The target was kelch-like protein 10 from Pseudopipra pipra.

Target sequence: MSGRNWSIANELRLEGTFCDVIIRVNGVEFKAHKLILSCQSTYFRTLFTSTDKMVYEIPGVSAEMMGLIIDYAYTETVPITEDNVESLLAAADQFGVKGIVNLCSEFLISRL

Starting nanobody, numbered sequentially along the chain: EVQLVESGGGLVQAGGSLRLSCVASGISIDNNPLAWYRQPPGNERDWVATIIADNPIYADSVKGRFTVSRDNAKNTLYLQMNSLEPEDTATYYCWDQDAQIWGQGTLVTVSS

Computed backbone of the complex, before any changes:
Amino acid sequence: MSGRNWSIANELRLEGTFCDVIIRVNGVEFKAHKLILSCQSTYFRTLFTSTDKMVYEIPGVSAEMMGLIIDYAYTETVPITEDNVESLLAAADQFGVKGIVNLCSEFLISRL
Amino acid sequence: EVQLVESGGGLVQAGGSLRLSCVASGISIDNNPLAWYRQPPGNERDWVATIIADNPIYADSVKGRFTVSRDNAKNTLYLQMNSLEPEDTATYYCWDQDAQIWGQGTLVTVSS
């Protein structure tokens, strides 16, 4: 898919246009599109095909990490730092986001 | 009326094994996304494992040592914990993502 199509999808997400799901983490709400999250996350793909809710409370992850996961789903980029890489890798594993797992692994190897 | 009840916690020596059970009542767990979390003393509740349909996902800290499974006929989620370490000491909770409810927790203490 061209990056241009995902850029438009991210603009729509930030506007709240066509969003069909809210991910709630520790009181923070993220509007999103089930289709886009399902394309990038095996966890969300299975969750959205197994259930039919508008709002999903997700425990055991920080709002910061969930925000990075969702941003990655729409942009295929994520800021990785020494301070966040372990938490981000753990979150990416939990949500089945292989792209982030690979990027975090590369970051950790490069710092040997 | 809708409840998750954990059991099987206790005191065990390092290297030992325990099997936790989470029995659901008032709901069927068939194919529900179910998870185990744990809360070490004085810390936040951490994700341990998720099972969606028959696909388990594990936190890196427990991979190879813990196994999550479900028995739909008994309406029960299990966590088999092997090669236990003192760092596994925590109250273990089950979470039903569809019903968005917690169990009461069962305490696991691993002594060195």

All structures and outcomes described here were computed by a model; none was measured in an experiment.

## Mutant 1

The binder's CDR3 substitutions Gln97→Glu and Asp98→Tyr were predicted to be harmful. Glu97 kept a hydrogen bond to target Tyr43 but lost the one to the Glu57 backbone. Tyr98 lay against target Ser50 and Thr51, without the backbone hydrogen bond that Asp98 had made to Lys53. The added packing apparently did not repay two lost bonds, and the starting design remained the parent.

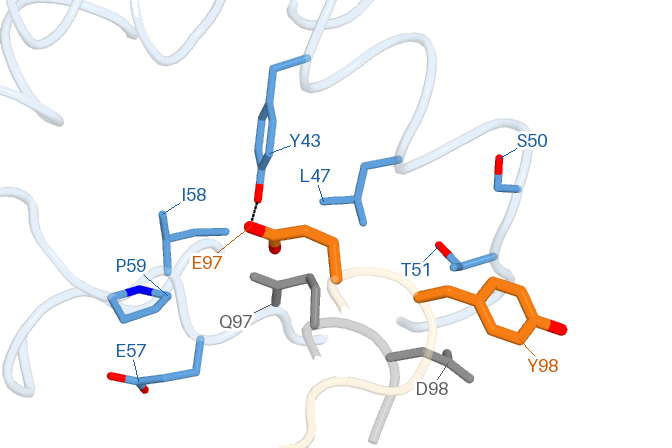
Gln97→Glu and Asp98→Tyr near target Tyr43, Thr51 and Glu57, with old side chains gray, new ones orange and target residues blue. These views use one predicted model apiece and draw its polar contacts as dashes; the text goes by what most predictions agree on, which may be fewer bonds.

## Mutant 2

With Thr50→Ile and Ile52→Glu in CDR2, the binder was predicted to bind far more weakly. No reliable pose emerged. Thr50 had only grazed target Tyr43, whereas Ile52 had packed against the helical residues Tyr43 and Thr46. Burying a carboxylate there could be costly, although the two substitutions were not separated.

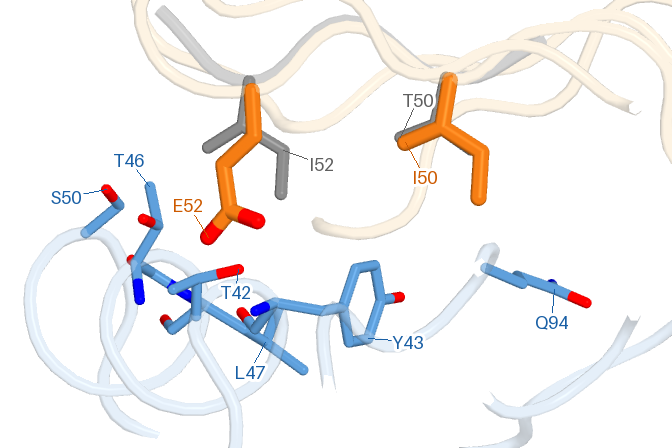
Ile52→Glu and Thr50→Ile, laid onto the parent's pose beside target Tyr43 and Thr46.

## Mutant 3

Thr50→Leu in CDR2, with Gln97→His and Asp98→Val in CDR3, was predicted to be harmful. The model could not place this mutant with confidence. Histidine may have been unable to reproduce the bonds from Gln97 to target Tyr43 and Glu57, but any of the three changes could have contributed.

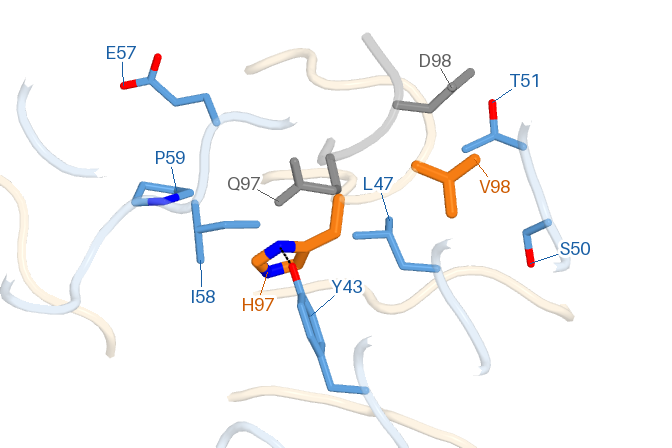
Gln97→His and Asp98→Val near target Tyr43, Thr51 and Glu57.

## Mutant 4

Much weaker binding was predicted for Asn31→Leu in CDR1 together with Ile52→Gly in CDR2. The pose became uncertain. Asn31 had merely brushed target Ser50, so the likelier cause was glycine, which had no side chain to cover target Tyr43 and Thr46.

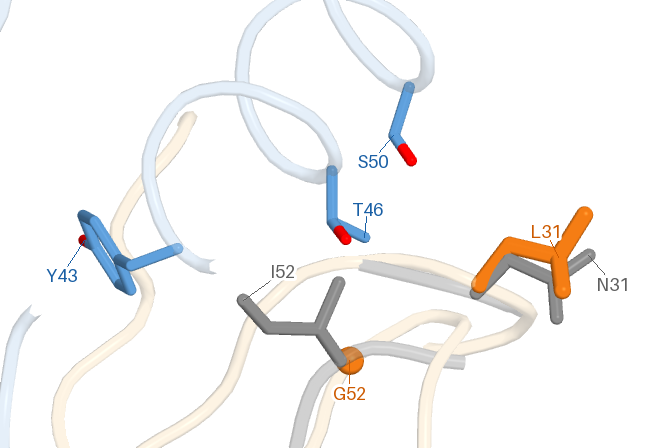
Ile52→Gly and Asn31→Leu, overlaid on the parent's pose by target Tyr43, Thr46 and Ser50.

## Mutant 5

Three CDR3 substitutions, Trp95→Tyr, Asp98→Gln and Gln100→Ile, were predicted to be very harmful. No dependable complex was found. In the parent, Trp95 had rested on target Pro59, Asp98 had met Thr51 and Lys53, and Gln100 had skimmed the neighbouring strand. Proline packs well against aromatic rings, and tyrosine's smaller ring may have covered it less fully.

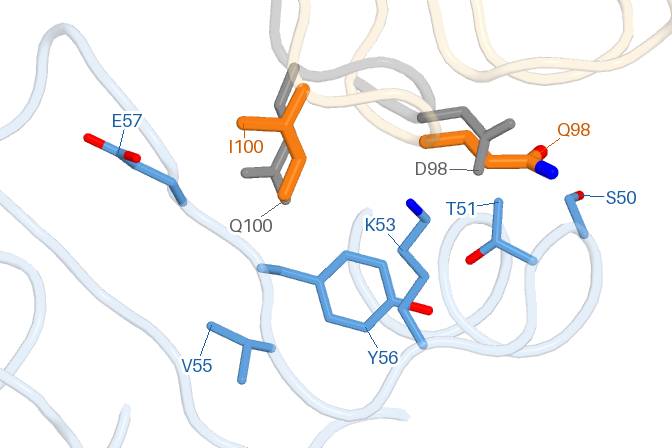
Asp98→Gln and Gln100→Ile near target Thr51, Lys53, Tyr56 and Glu57.

## Mutant 6

The mutant carrying Ile57→Asn in CDR2 and Ala99→Val in CDR3 was predicted to bind more tightly. Asn57, like the isoleucine, only grazed target Asp93 and Gln94, though its amide may have suited these polar neighbours better. Val99 just reached target Lys53, and binder Trp95 gained packing on target Glu57. These small changes did not reveal which substitution helped. This mutant became the parent.

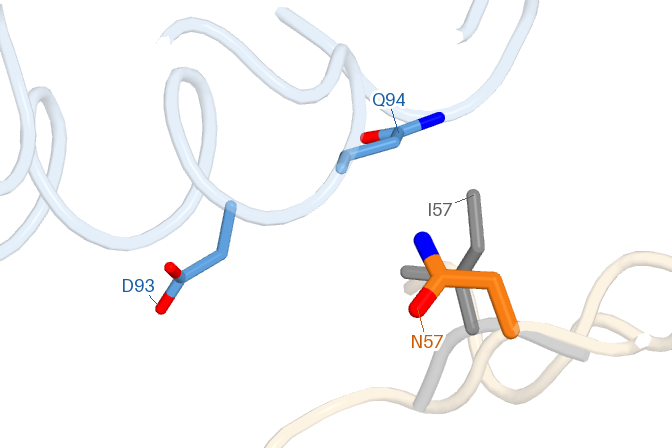
Ile57→Asn beside target Asp93 and Gln94.

## Mutant 7

Trp95→Lys and Gln97→Ile in CDR3 were predicted to weaken binding greatly. The mutant had no convincing pose. Lysine removed the ring that had covered target Glu57 and Pro59. Isoleucine lacked the amide of Gln97, which had hydrogen-bonded to target Tyr43 and the Glu57 backbone, so two neighbouring anchors were probably lost together.

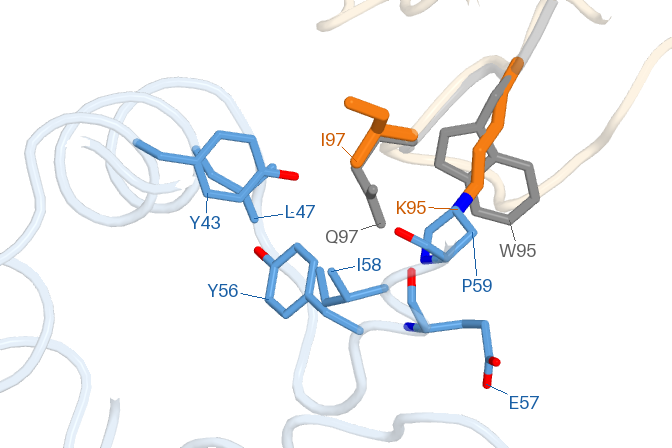
Gln97→Ile and Trp95→Lys, placed on the parent's pose near target Tyr43, Glu57 and Pro59.

## Mutant 8

Changing the two newly acquired residues, by Asn57→Gln and Val99→Gly, was predicted to be strongly harmful. Gln57 lightly touched target Thr42, Tyr43 and Gln94, and Gly99 lost the faint contact with target Lys53. Such marginal contacts did not explain so large a drop, though glycine may have loosened CDR3.

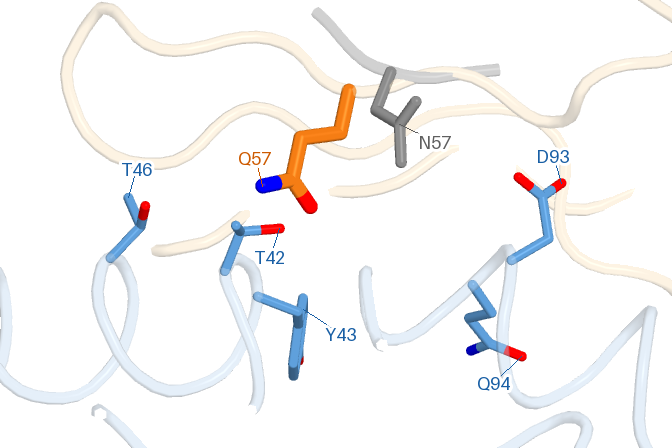
Asn57→Gln near target Thr42, Tyr43, Asp93 and Gln94.

## Mutant 9

With Gln97→Glu and Gln100→Glu in CDR3, the binder was predicted to bind much more weakly. Both glutamates formed salt bridges with target Lys53, and Glu97 added a backbone hydrogen bond to it. However, position 97 left target Tyr43 and Leu47, position 100 left Tyr56, and both lost their bonds to the Glu57 backbone. Two charges sharing one lysine seemed a poor exchange for that network.

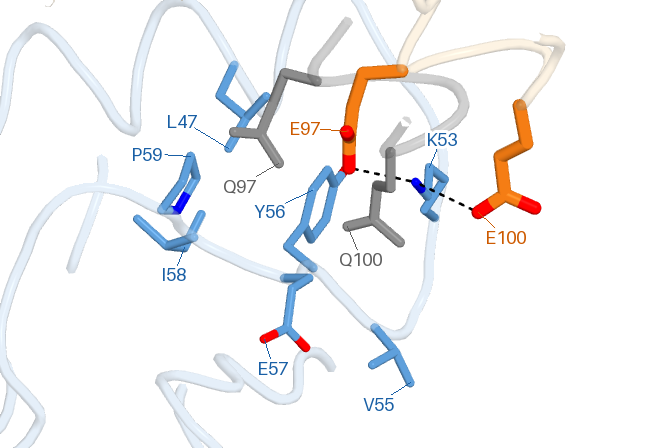
Gln97→Glu and Gln100→Glu near target Lys53, Tyr56 and Glu57.

## Mutant 10

Pro33→Ser, Ile52→Thr and Gln97→Ala, one in each CDR, were predicted to be severely harmful. The binder's placement became unreliable. Pro33 had packed on target Leu47 and Thr51, and Ile52 on Tyr43 and Thr46. Both replacements offered less nonpolar surface, while alanine could not make the side-chain bonds of Gln97. The losses may have compounded.

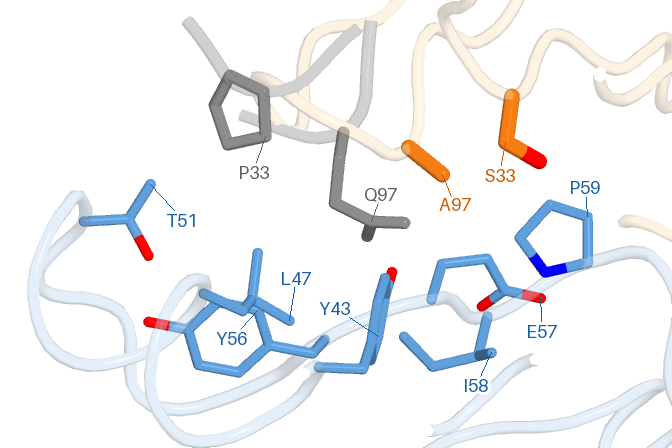
Gln97→Ala and Pro33→Ser near target Tyr43, Leu47, Thr51 and Glu57.

## Mutant 11

The prediction for Trp95→Leu with Asp98→Asn in CDR3 was far weaker binding. No trustworthy pose remained. Asparagine kept the shape of Asp98 but removed its charge near target Lys53. Leucine was hydrophobic but lacked tryptophan's broad face against target Glu57 and Pro59, which suggested that hydrophobicity alone might not suffice.

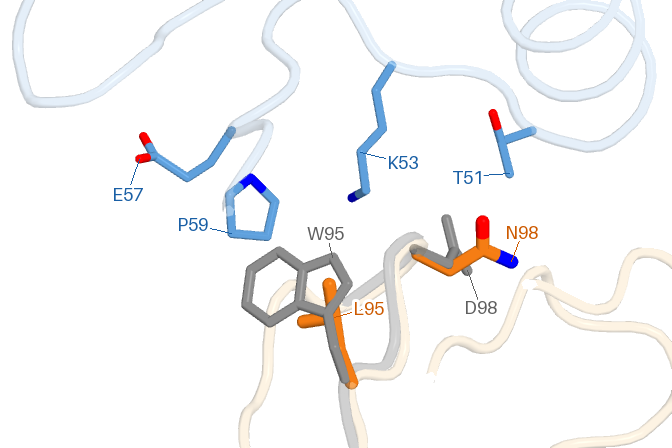
Asp98→Asn and Trp95→Leu, superposed on the parent's pose by target Lys53, Glu57 and Pro59.

## Mutant 12

Thr50→Gly and Asn57→Ser in CDR2, plus Asp98→Ser in CDR3, were predicted to be highly harmful. The model did not settle on a complex. All three side chains shrank, yet only Asp98 had made firm contacts, with target Thr51 and Lys53. The old contacts gave only a partial explanation.

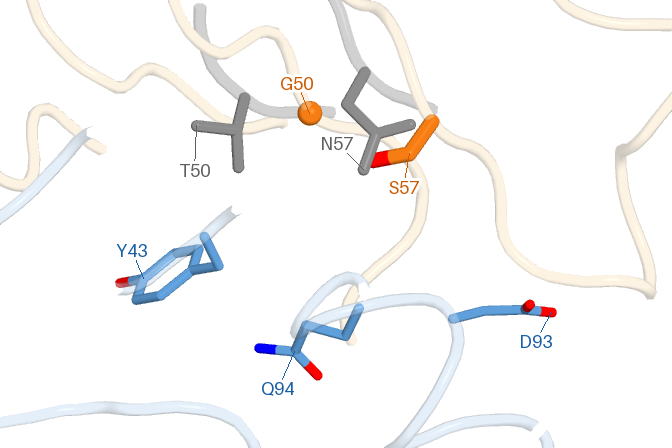
Asn57→Ser and Thr50→Gly near target Tyr43, Asp93 and Gln94.

## Mutant 13

Asn31→His in CDR1 and Val99→Leu in CDR3 gave a mutant predicted to bind more weakly. The old residues had brushed target Ser50 and Lys53, respectively, and neither larger replacement made steady contact. Extra size brought no extra interface, but the cause of the drop was unclear.

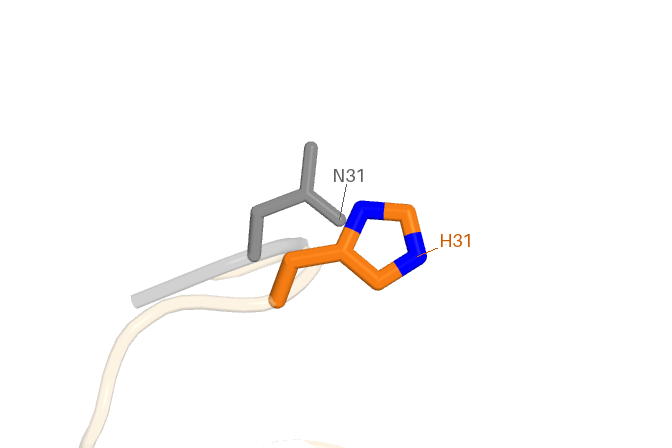
Asn31→His, with no target residue close enough to be drawn.

## Mutant 14

Pro33→Leu in CDR1 with Gln100→Glu in CDR3 was predicted to be harmless, though no improvement. The pose shifted, and Leu33 kept target Leu47 while exchanging Thr51 for Pro59. Glu100 lost the glutamine's hold on target Tyr56 and Glu57. In the binder's framework, Trp47 gained packing on target Pro59 and Gly60, Tyr37 lost its bond to the Pro59 backbone, and Asp60 moved away from the like charge of target Asp93. Gains and losses seemed to cancel, and the parent was retained.

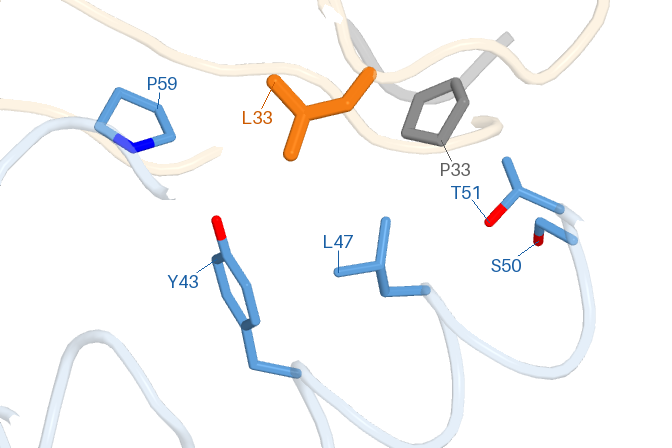
Pro33→Leu near target Leu47, Thr51 and Pro59.

## Mutant 15

Asn32→His in CDR1 and Ala53→Gln in CDR2 were predicted to be helpful. Position 32 made no steady contact before or after. The longer, polar Gln53 just reached target Ser50, a plausible hydrogen-bonding partner, but so light a touch could not establish the cause. Both substitutions were carried into the new parent.

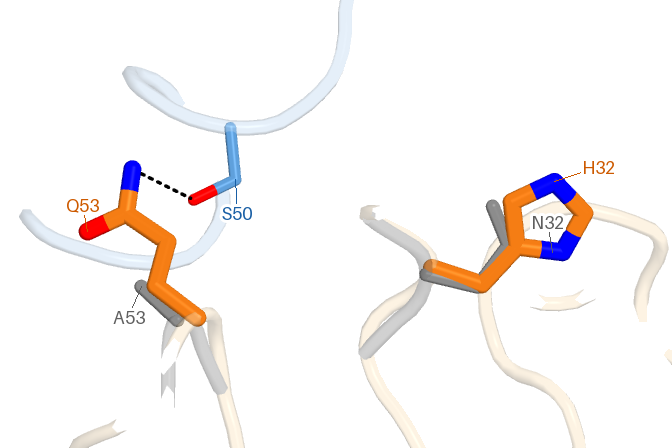
Ala53→Gln and Asn32→His, shown with target Ser50.

## Mutant 16

Combining Pro33→Leu with Asp98→Tyr was predicted to weaken binding sharply. No pose could be assigned with confidence. Both old residues had packed on target Thr51, and Asp98 had also made a backbone hydrogen bond to target Lys53. The two bulkier side chains may not have fitted the parent's arrangement.

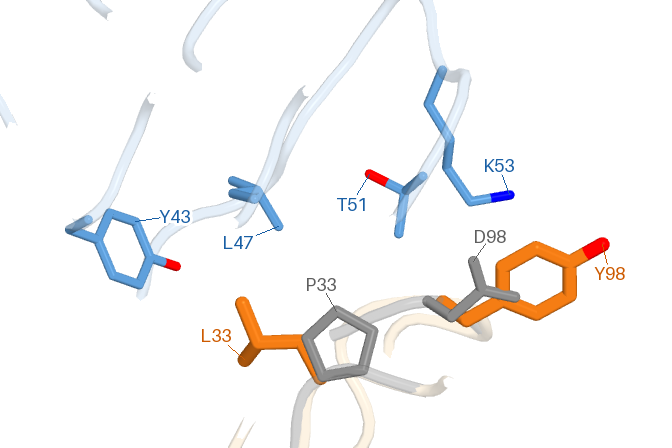
Pro33→Leu and Asp98→Tyr, laid onto the parent's pose near target Leu47, Thr51 and Lys53.

## Mutant 17

Gln97→Glu and Gln100→Glu, now made in the newer parent, were predicted to be harmful. Both again formed salt bridges with target Lys53. Glu97 packed on target Tyr56 but gave up the bonds to Tyr43 and the Glu57 backbone. This time Glu100 kept its bond to that backbone, perhaps explaining why the penalty was milder than in mutant 9.

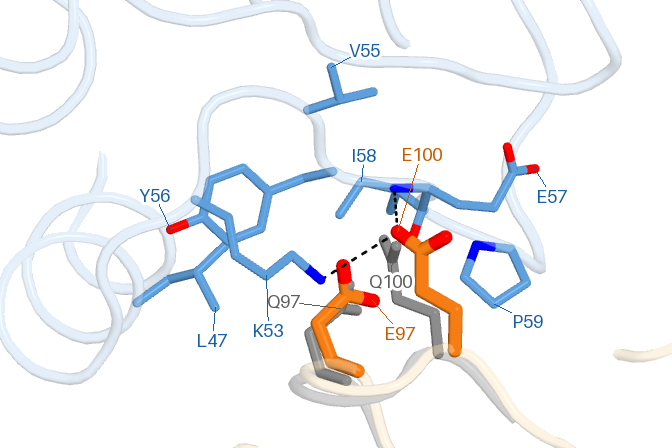
Gln97→Glu and Gln100→Glu beside target Lys53, Tyr56 and Glu57.

## Mutant 18

Weaker binding was predicted for Asn55→Leu in CDR2 with Gln100→Glu in CDR3. Leu55 only grazed target Thr46, while Glu100 traded its bond and packing with target Glu57 for a salt bridge to Lys53. Binder Trp47 gained target Pro59 and Gly60 as binder Tyr37 lost its bond to the Pro59 backbone. The salt bridge apparently did not make up for the lost hydrogen bonds.

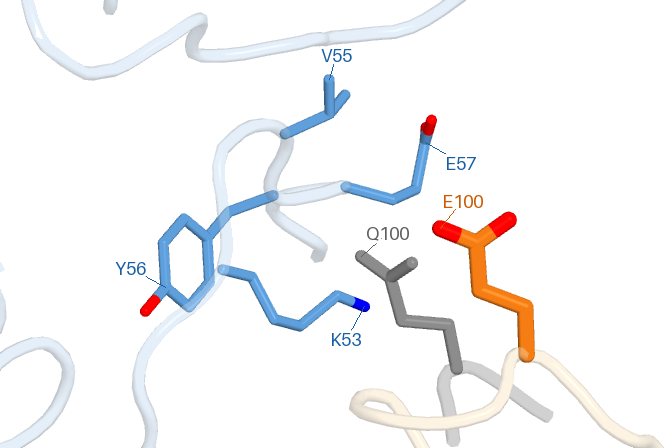
Gln100→Glu near target Lys53, Val55, Tyr56 and Glu57.

## Mutant 19

With Pro33→Leu, Gln97→Glu and Asp98→Tyr together, the binder was predicted to bind more tightly. The pose shifted. Leu33 packed on target Leu47 and Pro59, and Tyr98 on Thr51 and Lys53. Glu97 gave up target Tyr43 but kept the bond to the Glu57 backbone, packed on Tyr56 and Glu57, and made both a salt bridge and a backbone hydrogen bond with Lys53. Binder Trp47 replaced Tyr37 against target Pro59 and Gly60.

This mutant differed from mutant 16 only by Glu97, so the glutamate was decisive in this setting. Since it had also appeared in three poorer mutants, its value probably depended on neighbours that let it engage target Lys53 and Glu57 at once. All three substitutions were kept.

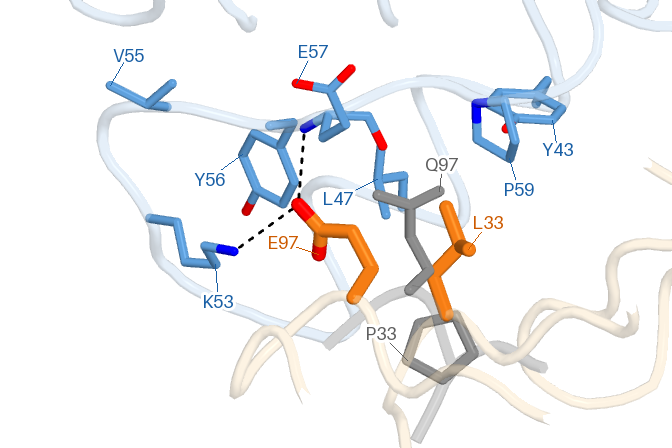
Gln97→Glu and Pro33→Leu near target Leu47, Lys53, Tyr56, Glu57 and Pro59.

## The design and its target

Mutant 19 was the best design overall, predicted to bind far more tightly than the start, with a confidently modelled interface. It carried Asn32→His, Pro33→Leu, Ala53→Gln, Ile57→Asn, Gln97→Glu, Asp98→Tyr and Ala99→Val.

Final sequence: EVQLVESGGGLVQAGGSLRLSCVASGISIDNHLLAWYRQPPGNERDWVATIIQDNPNYADSVKGRFTVSRDNAKNTLYLQMNSLEPEDTATYYCWDEYVQIWGQGTLVTVSS

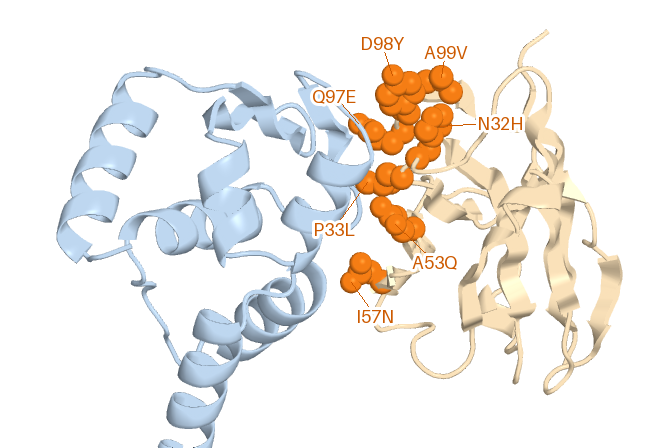
The whole final complex, with the target pale blue, the binder pale orange and side chains that differ from the start as orange spheres.

The predictions favored nonpolar cover for the target's Tyr43, Thr46, Leu47 and Pro59. Binder Ile52 covered the first three, Leu33 spanned Leu47 and Pro59, and Trp47, Thr50 and Trp95 also lay against Pro59. At the polar margins, amides suited the binder: Gln53 hydrogen-bonded to target Ser50, Asn31 packed on it, and Asn57 rested on target Gln94.

In CDR3, the predictions favored a glutamate at 97 that paired with target Lys53 while holding the Glu57 backbone, accompanied by Leu33 and an aromatic Tyr98 over target Thr51 and Lys53. They gave no support to an acid at binder position 100, or to salt bridges gained at the expense of backbone hydrogen bonds. They also argued against replacing binder Thr50, Ile52 or Trp95: every mutant that did so lost a reliable pose, although each carried other substitutions too.